Q: The target is the eukaryotic 13 kDa ribonucleoprotein-associated protein: MSAPNPKAFPLADANLTNQILDLVQQAGQYKQLKKGANEATKTLNRGIAEFIVLTADTEPIEILLHLPLLCEDKNVPYVFVPSKTALGRACDVTRPVIACSVTTNEARELQSQIETIKRKIETLLI

The starting antibody Fv, numbered sequentially along each chain, is: VH: QVQLVQSGAEVKKPGSSVKVSCKASGGSFNYDHISWVRQAPGQGLEYLGWIVPEFDIKKYNEKFKGRVTITADKSTSTAYMELSSLRSEDTAVYYCARVKKRKKRGDVDIYWGQGTMVTVSS VL: DVVMTQSPLSLPVTLGQPASISCRSSQSILYLFRKPYFYWFQQRPGQSPRRLIYKISTRASGVPDRFSGSGSGTDFTLKISRVEAEDVGVYYCMQLLQGAWTFGQGTKLEIK

Here is the predicted structure of the unmutated complex.
Amino acid sequence: MSAPNPKAFPLADANLTNQILDLVQQAGQYKQLKKGANEATKTLNRGIAEFIVLTADTEPIEILLHLPLLCEDKNVPYVFVPSKTALGRACDVTRPVIACSVTTNEARELQSQIETIKRKIETLLI
Amino acid sequence: QVQLVQSGAEVKKPGSSVKVSCKASGGSFNYDHISWVRQAPGQGLEYLGWIVPEFDIKKYNEKFKGRVTITADKSTSTAYMELSSLRSEDTAVYYCARVKKRKKRGDVDIYWGQGTMVTVSS
Amino acid sequence: DVVMTQSPLSLPVTLGQPASISCRSSQSILYLFRKPYFYWFQQRPGQSPRRLIYKISTRASGVPDRFSGSGSGTDFTLKISRVEAEDVGVYYCMQLLQGAWTFGQGTKLEIK
Repeated sequence: MSAPNPKAFPLADANLTNQILDLVQQAGQYKQLKKGANEATKTLNRGIAEFIVLTADTEPIEILLHLPLLCEDKNVPYVFVPSKTALGRACDVTRPVIACSVTTNEARELQSQIETIKRKIETLLI
Repeated sequence: QVQLVQSGAEVKKPGSSVKVSCKASGGSFNYDHISWVRQAPGQGLEYLGWIVPEFDIKKYNEKFKGRVTITADKSTSTAYMELSSLRSEDTAVYYCARVKKRKKRGDVDIYWGQGTMVTVSS
Repeated sequence: DVVMTQSPLSLPVTLGQPASISCRSSQSILYLFRKPYFYWFQQRPGQSPRRLIYKISTRASGVPDRFSGSGSGTDFTLKISRVEAEDVGVYYCMQLLQGAWTFGQGTKLEIK
């Protein structure tokens, strides 16, 4: 689809999308990943979410829209990527994933990469 | 506090290009949007695009995509806008603006440069 | 794309009288229950624009209380309760979305 859903704000461009999906894949390897909209909600309420990834091709997109609001309330960065199928592959599952949460880790192995992505997402949140 | 200073006026011929600079002083602009807006004589304001210098993240108004190039030099705190294949209707004052995000969305500080007059004539 | 339409485009006003400027958006800008990304700018002759109103109705620092903004959905209004000589200039509504600026055509306010 060449016309993205205007409700999927902010939308990462292709380059940033690839960086996000790579970090999501690494987060899964370090057990810093929760998959699904319900799991993402739980991480926000528990205060362990670093940032939230949502998908712009989810239909109806309204099933995701509580997450941007909760992120704003909790001061957690969030971003849409174009494809739930691509997010599913980054999460190492064979099904589409409509949302996920990259979470904190006491070992902080990914912390430099996570902080870089969070800063990039924050530049889009205007 | 943060001041944006733009390069001086330019007179150009049709078919050429122009590169306008926008230097920030009194603070860092690397994580802010540096946006470009123009105003033809007697006309309204028209958005061209933006850049976030730290990450080289940029977006263009589709009307100008292919003709406008926005860049930044972090070491000098200077953003640039280049418009190619100039036509007489590109005669305008070109502004840069720094958009500084506050804690909540919809709450930004906006600081304008003084403007750069670009005149395109034969 | 969103189109912002201002009315009137020219507004001659007698000193001390009220003025009202309308801006209509082609689409609602109240997005996902967020704070509205809607602004009013003032541009005095020969100067860069300055922000008057943000979040539809919040005055920027240093803006006199004779300026007020209101509206919702697609219809927005800037009012000046008593026009003063220094109010001469062009007024723009603007919507901001993902860094992109969409301006109205401008309303030129002049003293009769």

A: Every structure and effect described here is computed rather than measured.

Q: So if I introduce heavy-chain K101W, does binding go down?

A: No, it is predicted to hold roughly steady. In CDR-H3, tryptophan rests against target Ile126 as the lysine does. Heavy-chain Arg105 loses its salt bridge to target Glu72, at little apparent cost. The starting design remains the parent, the best so far, on which the next mutation is made.

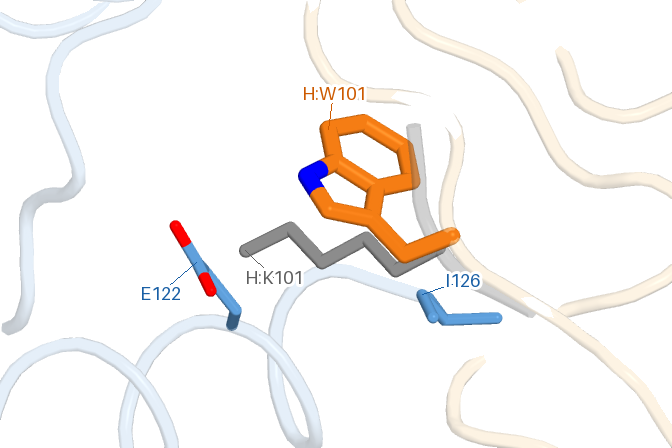
Heavy-chain K101W beside target Glu122 and Ile126, with the old side chain in gray laid onto the new pose, the new one in orange and target residues in blue. Each close-up shows one of several predicted models, with close polar atoms joined by dashes; the text counts only contacts that most of the models share.

Q: What is the expected binding outcome of heavy-chain K101R?

A: Probably unchanged binding. Arginine keeps the positive charge and the contact with target Ile126. Heavy-chain Val108 also reaches that isoleucine, while light-chain Phe33 leaves target Leu69. Lysine, tryptophan and arginine all offer nonpolar surface, which may be all this contact needs. The parent keeps its lysine.

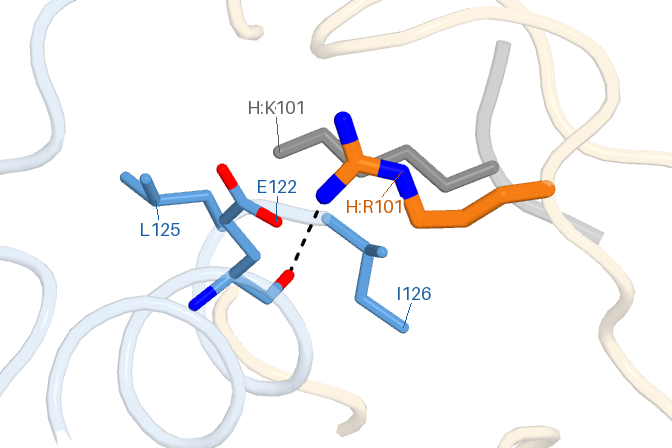
Heavy-chain K101R with target Glu122, Leu125 and Ile126.

Q: Tell me whether the heavy-chain F55R variant gains or loses affinity for the target.

A: It loses a great deal of predicted affinity. The CDR-H2 phenylalanine lies against Arg119 and Lys120 on a target helix. With arginine, the binder cannot be placed reliably, so its new contacts are unknown. A ring plausibly suits the hydrocarbon stems of those basic residues, whereas another positive charge would be repelled. The phenylalanine stays.

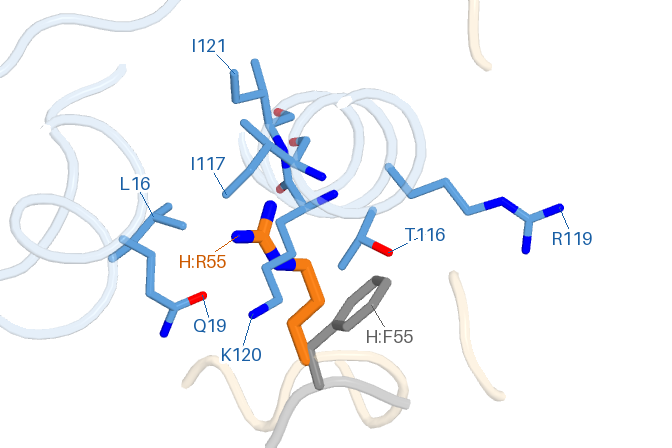
Heavy-chain F55R laid onto the parent's pose, near target Thr116, Arg119 and Lys120.

Q: Rate light-chain Y31D+R34H as a modification to binding.

A: Neutral, most likely. In CDR-L1, Tyr31 lies against target Pro6, Lys7 and Phe9, while aspartate finds no lasting partner. Light-chain Arg34 only grazes target Phe9, Glu72 and Tyr78, while histidine settles against target Leu69. A loss and a gain may cancel, but this step cannot separate them. Neither mutation is kept.

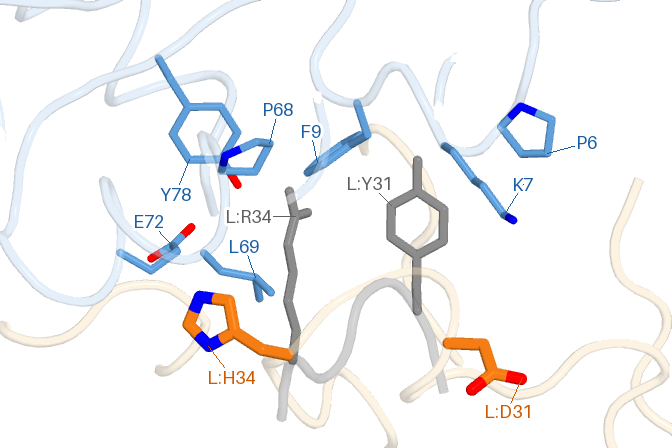
Light-chain Y31D+R34H with target Pro6, Lys7, Phe9, Leu69 and Glu72.

Q: Say whether heavy-chain R105P raises binding.

A: It doesn't; predicted binding is about flat. The CDR-H3 arginine contacts target Leu125 and forms a salt bridge with target Glu72, whereas proline merely brushes that glutamate. This suggests the arginine adds little overall, perhaps because pairing charges means stripping water from them. The parent is unchanged.

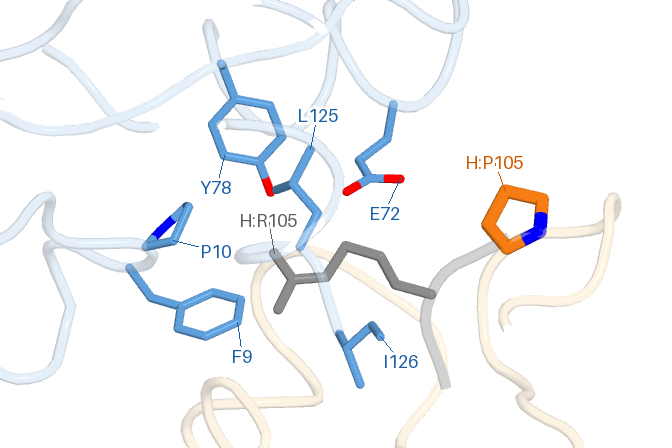
Heavy-chain R105P with target Glu72, Tyr78 and Leu125.

Q: What's the verdict on light-chain Y37R?

A: Favourable: modelled binding improves. Like the tyrosine, this CDR-L1 arginine contacts target Ile126, but it adds a hydrogen bond to the backbone of target Leu125. A long, flexible donor seems to suit this loop.

Elsewhere, light-chain Arg34 gains a salt bridge to target Asp73, light-chain Leu96 meets target Ile126, and light-chain Phe33 trades target Leu69 for Phe9, so the benefit may be spread over several contacts. This variant becomes the parent.

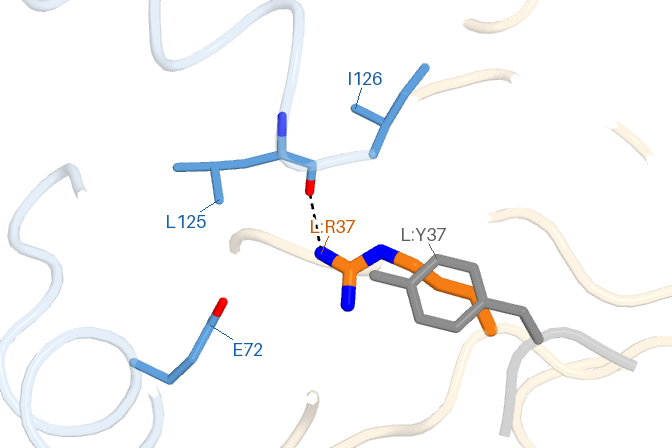
Light-chain Y37R with target Glu72, Leu125 and Ile126.

Q: If I introduce heavy-chain K58T, does binding go down?

A: No, it is expected to stay about level. The CDR-H2 lysine has no persistent contact, and threonine only skims target Asp13, so the position looks peripheral. The mutation is not carried forward.

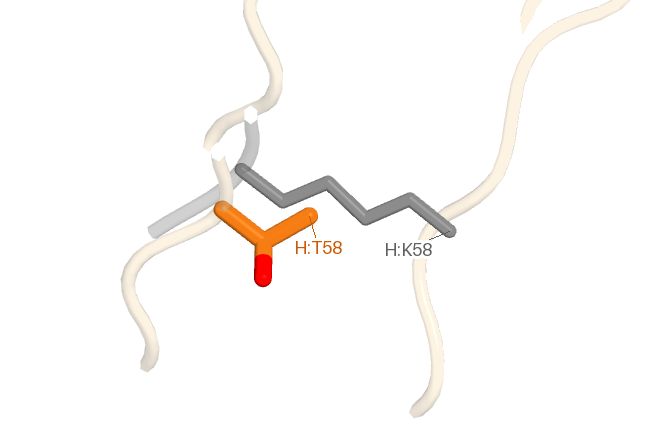
Heavy-chain K58T, with no target residue near enough to draw.

Q: What is the expected outcome of light-chain R34Y?

A: Probably little change in binding. Arginine's contact and salt bridge with target Asp73 give way to a tyrosine lying against neighbouring Glu72. The two ways of meeting this acidic stretch of helix appear comparable, and the parent retains arginine.

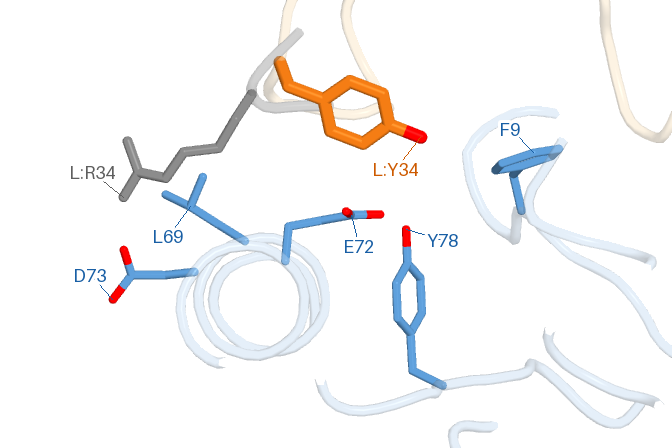
Light-chain R34Y with target Leu69, Glu72 and Asp73.

Q: Does the light-chain F33W variant gain or lose affinity?

A: It loses affinity in the prediction. Phenylalanine sits against target Phe9, while tryptophan instead hydrogen-bonds to target Tyr78. Heavy-chain Arg105 also loses its contact with target Leu125 and a salt bridge it makes to target Glu122 in this parent. The larger ring may disturb more than its hydrogen bond repays, and the mutation is dropped.

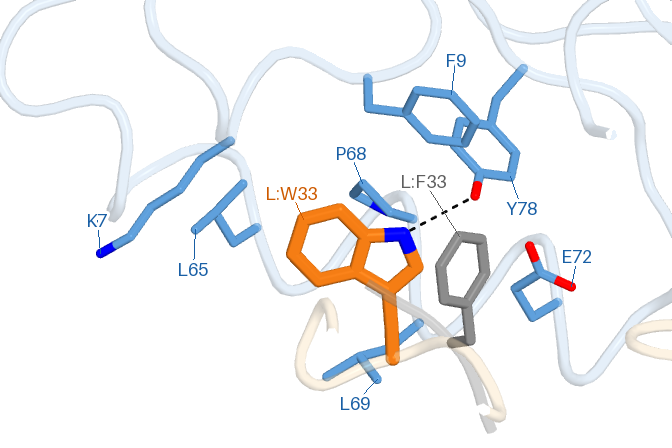
Light-chain F33W with target Phe9, Leu69 and Tyr78.

Q: How would you rate heavy-chain R105I?

A: Strongly beneficial, most likely. In the parent, arginine forms salt bridges with target Glu72 and Glu122, hydrogen-bonds to Asn75 and touches Leu125. Isoleucine gives up the salt bridges and nestles among target Glu72, Asn75, Val76, Pro77 and Leu125, with its backbone hydrogen-bonded to Asn75.

The backbones of heavy-chain Lys103 and light-chain Lys35 gain hydrogen bonds to target Asn75 and Glu72 respectively, while light-chain Tyr31 eases off target Lys7. A branched hydrophobic residue probably fills this patch and lets the loops settle closer. Proline, neutral in an earlier parent, is also nonpolar, but has less reach and constrains the backbone. The isoleucine variant is the new parent.

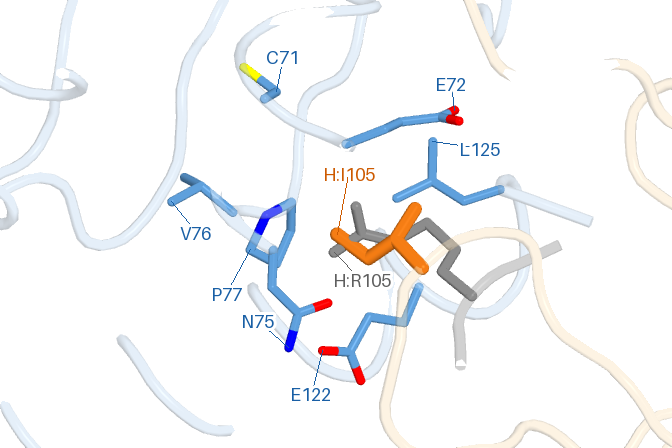
Heavy-chain R105I with target Glu72, Asn75, Val76, Pro77 and Leu125.

Q: Say whether heavy-chain I57M + light-chain K35S raises binding.

A: It does, as modelled. The CDR-H2 isoleucine hardly reaches target Lys120 and Thr123, whereas the longer, flexible methionine lies against target Lys120 and Leu124. Light-chain Ser35 loses the lysine's packing against target Glu72 but keeps the backbone hydrogen bond to it. Methionine's reach is a plausible explanation, though neither mutation is tested alone, so neither can take the credit. Both enter the parent.

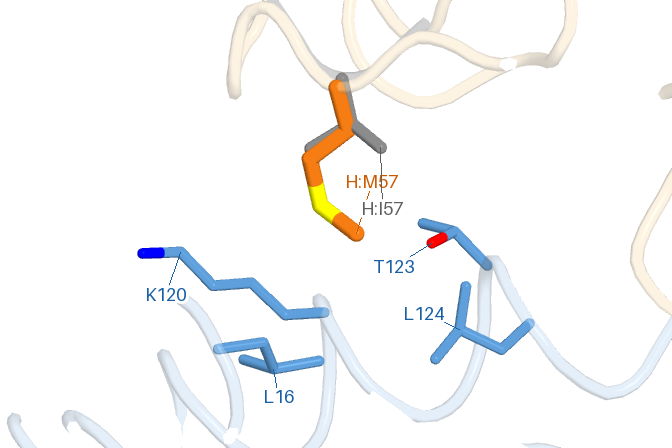
Heavy-chain I57M with target Lys120, Thr123 and Leu124.

Q: What's the verdict on light-chain Y31H?

A: Unfavourable, with weaker predicted binding. The tyrosine now only grazes target Lys7 and Leu69, and histidine holds no stable contact. That small local difference hardly explains the drop. Indirect changes may matter, since heavy-chain Phe55 loses contact with target Thr123 and light-chain Leu32 with target Leu65. The parent keeps tyrosine.

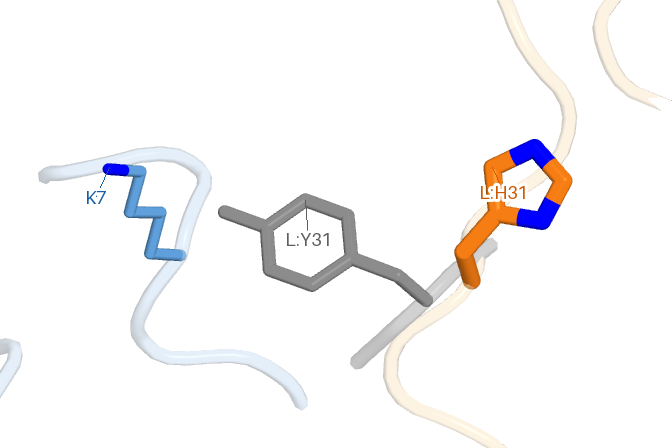
Light-chain Y31H near target Lys7.

Q: And if I introduce light-chain Y31V, does binding go down?

A: No, computed binding holds about steady. Valine makes only glancing contact with target Leu69, much as tyrosine does, and light-chain Ile29 gains a contact with target Phe9. An aromatic ring therefore seems unnecessary here. With no clear gain, the parent stands.

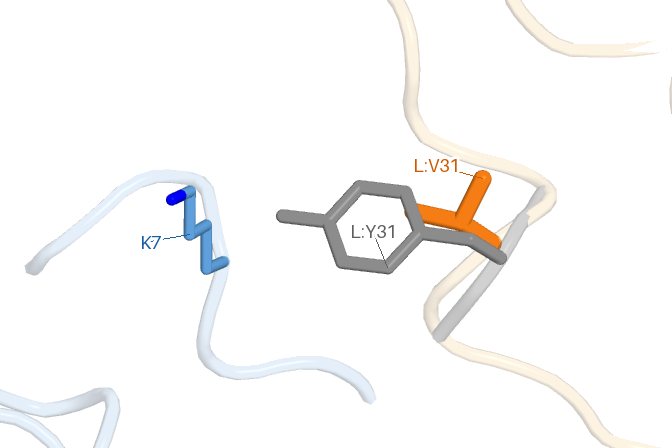
Light-chain Y31V near target Lys7.

Q: What is the expected binding outcome of heavy-chain V99F?

A: Probably unchanged binding. Valine and phenylalanine both meet target Ile126 from CDR-H3, and the extra bulk finds no new partner. The valine stays.

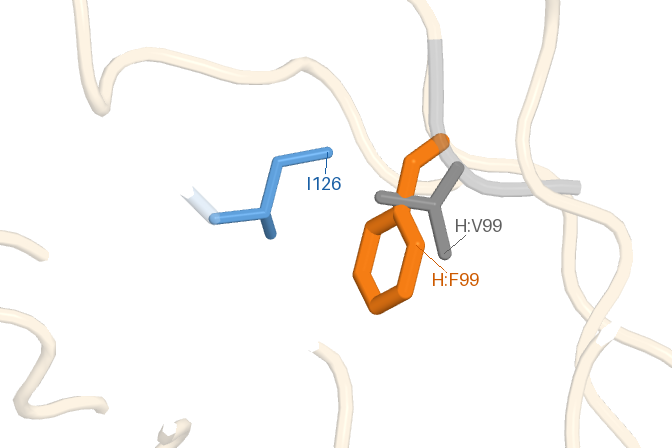
Heavy-chain V99F beside target Ile126.

Q: Which design comes out best overall?

A: The one carrying heavy-chain I57M+R105I and light-chain K35S+Y37R. It is predicted to bind far better than the start, and its interface is modelled with confidence.

Its sequence is: VH: QVQLVQSGAEVKKPGSSVKVSCKASGGSFNYDHISWVRQAPGQGLEYLGWIVPEFDMKKYNEKFKGRVTITADKSTSTAYMELSSLRSEDTAVYYCARVKKRKKIGDVDIYWGQGTMVTVSS VL: DVVMTQSPLSLPVTLGQPASISCRSSQSILYLFRSPRFYWFQQRPGQSPRRLIYKISTRASGVPDRFSGSGSGTDFTLKISRVEAEDVGVYYCMQLLQGAWTFGQGTKLEIK

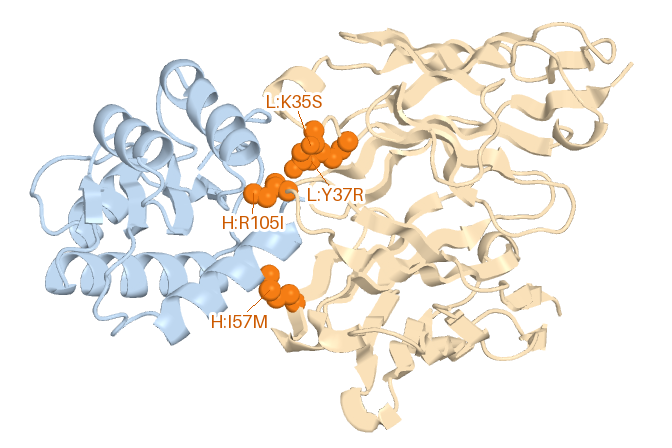
The whole final complex, with the target in pale blue, the binder in pale orange and the side chains that differ from the start as orange spheres.

Q: What does this target want from a binder?

A: The predictions favour a branched hydrophobic residue at heavy-chain 105, against target Val76, Pro77 and Leu125, with binder backbone hydrogen bonds to target Asn75 and Glu72. Along the target helix bearing Arg119, Lys120 and Leu124, they favour uncharged packing from heavy-chain Phe55 and Met57, the latter supported only together with light-chain Ser35.

At light-chain 37 they favour arginine, which in the best design bonds to the backbone of target Leu125 and pairs with target Glu72. The target's terminal Ile126 is surrounded by heavy-chain His33, Val99 and Val108 and light-chain Leu96, and bonds to the backbones of light-chain Gln98 and Gly99, though most of those positions go untested. Light-chain Phe33 and Leu97 cover target Phe9.

The predictions argue against arginine at heavy-chain 55 above all, and also against tryptophan at light-chain 33 and histidine at light-chain 31. Extra bulk at heavy-chain 99 or 101 brings no expected gain. Several salt bridges appear dispensable, so close fit and backbone hydrogen bonds look like better guides here than charge pairing alone.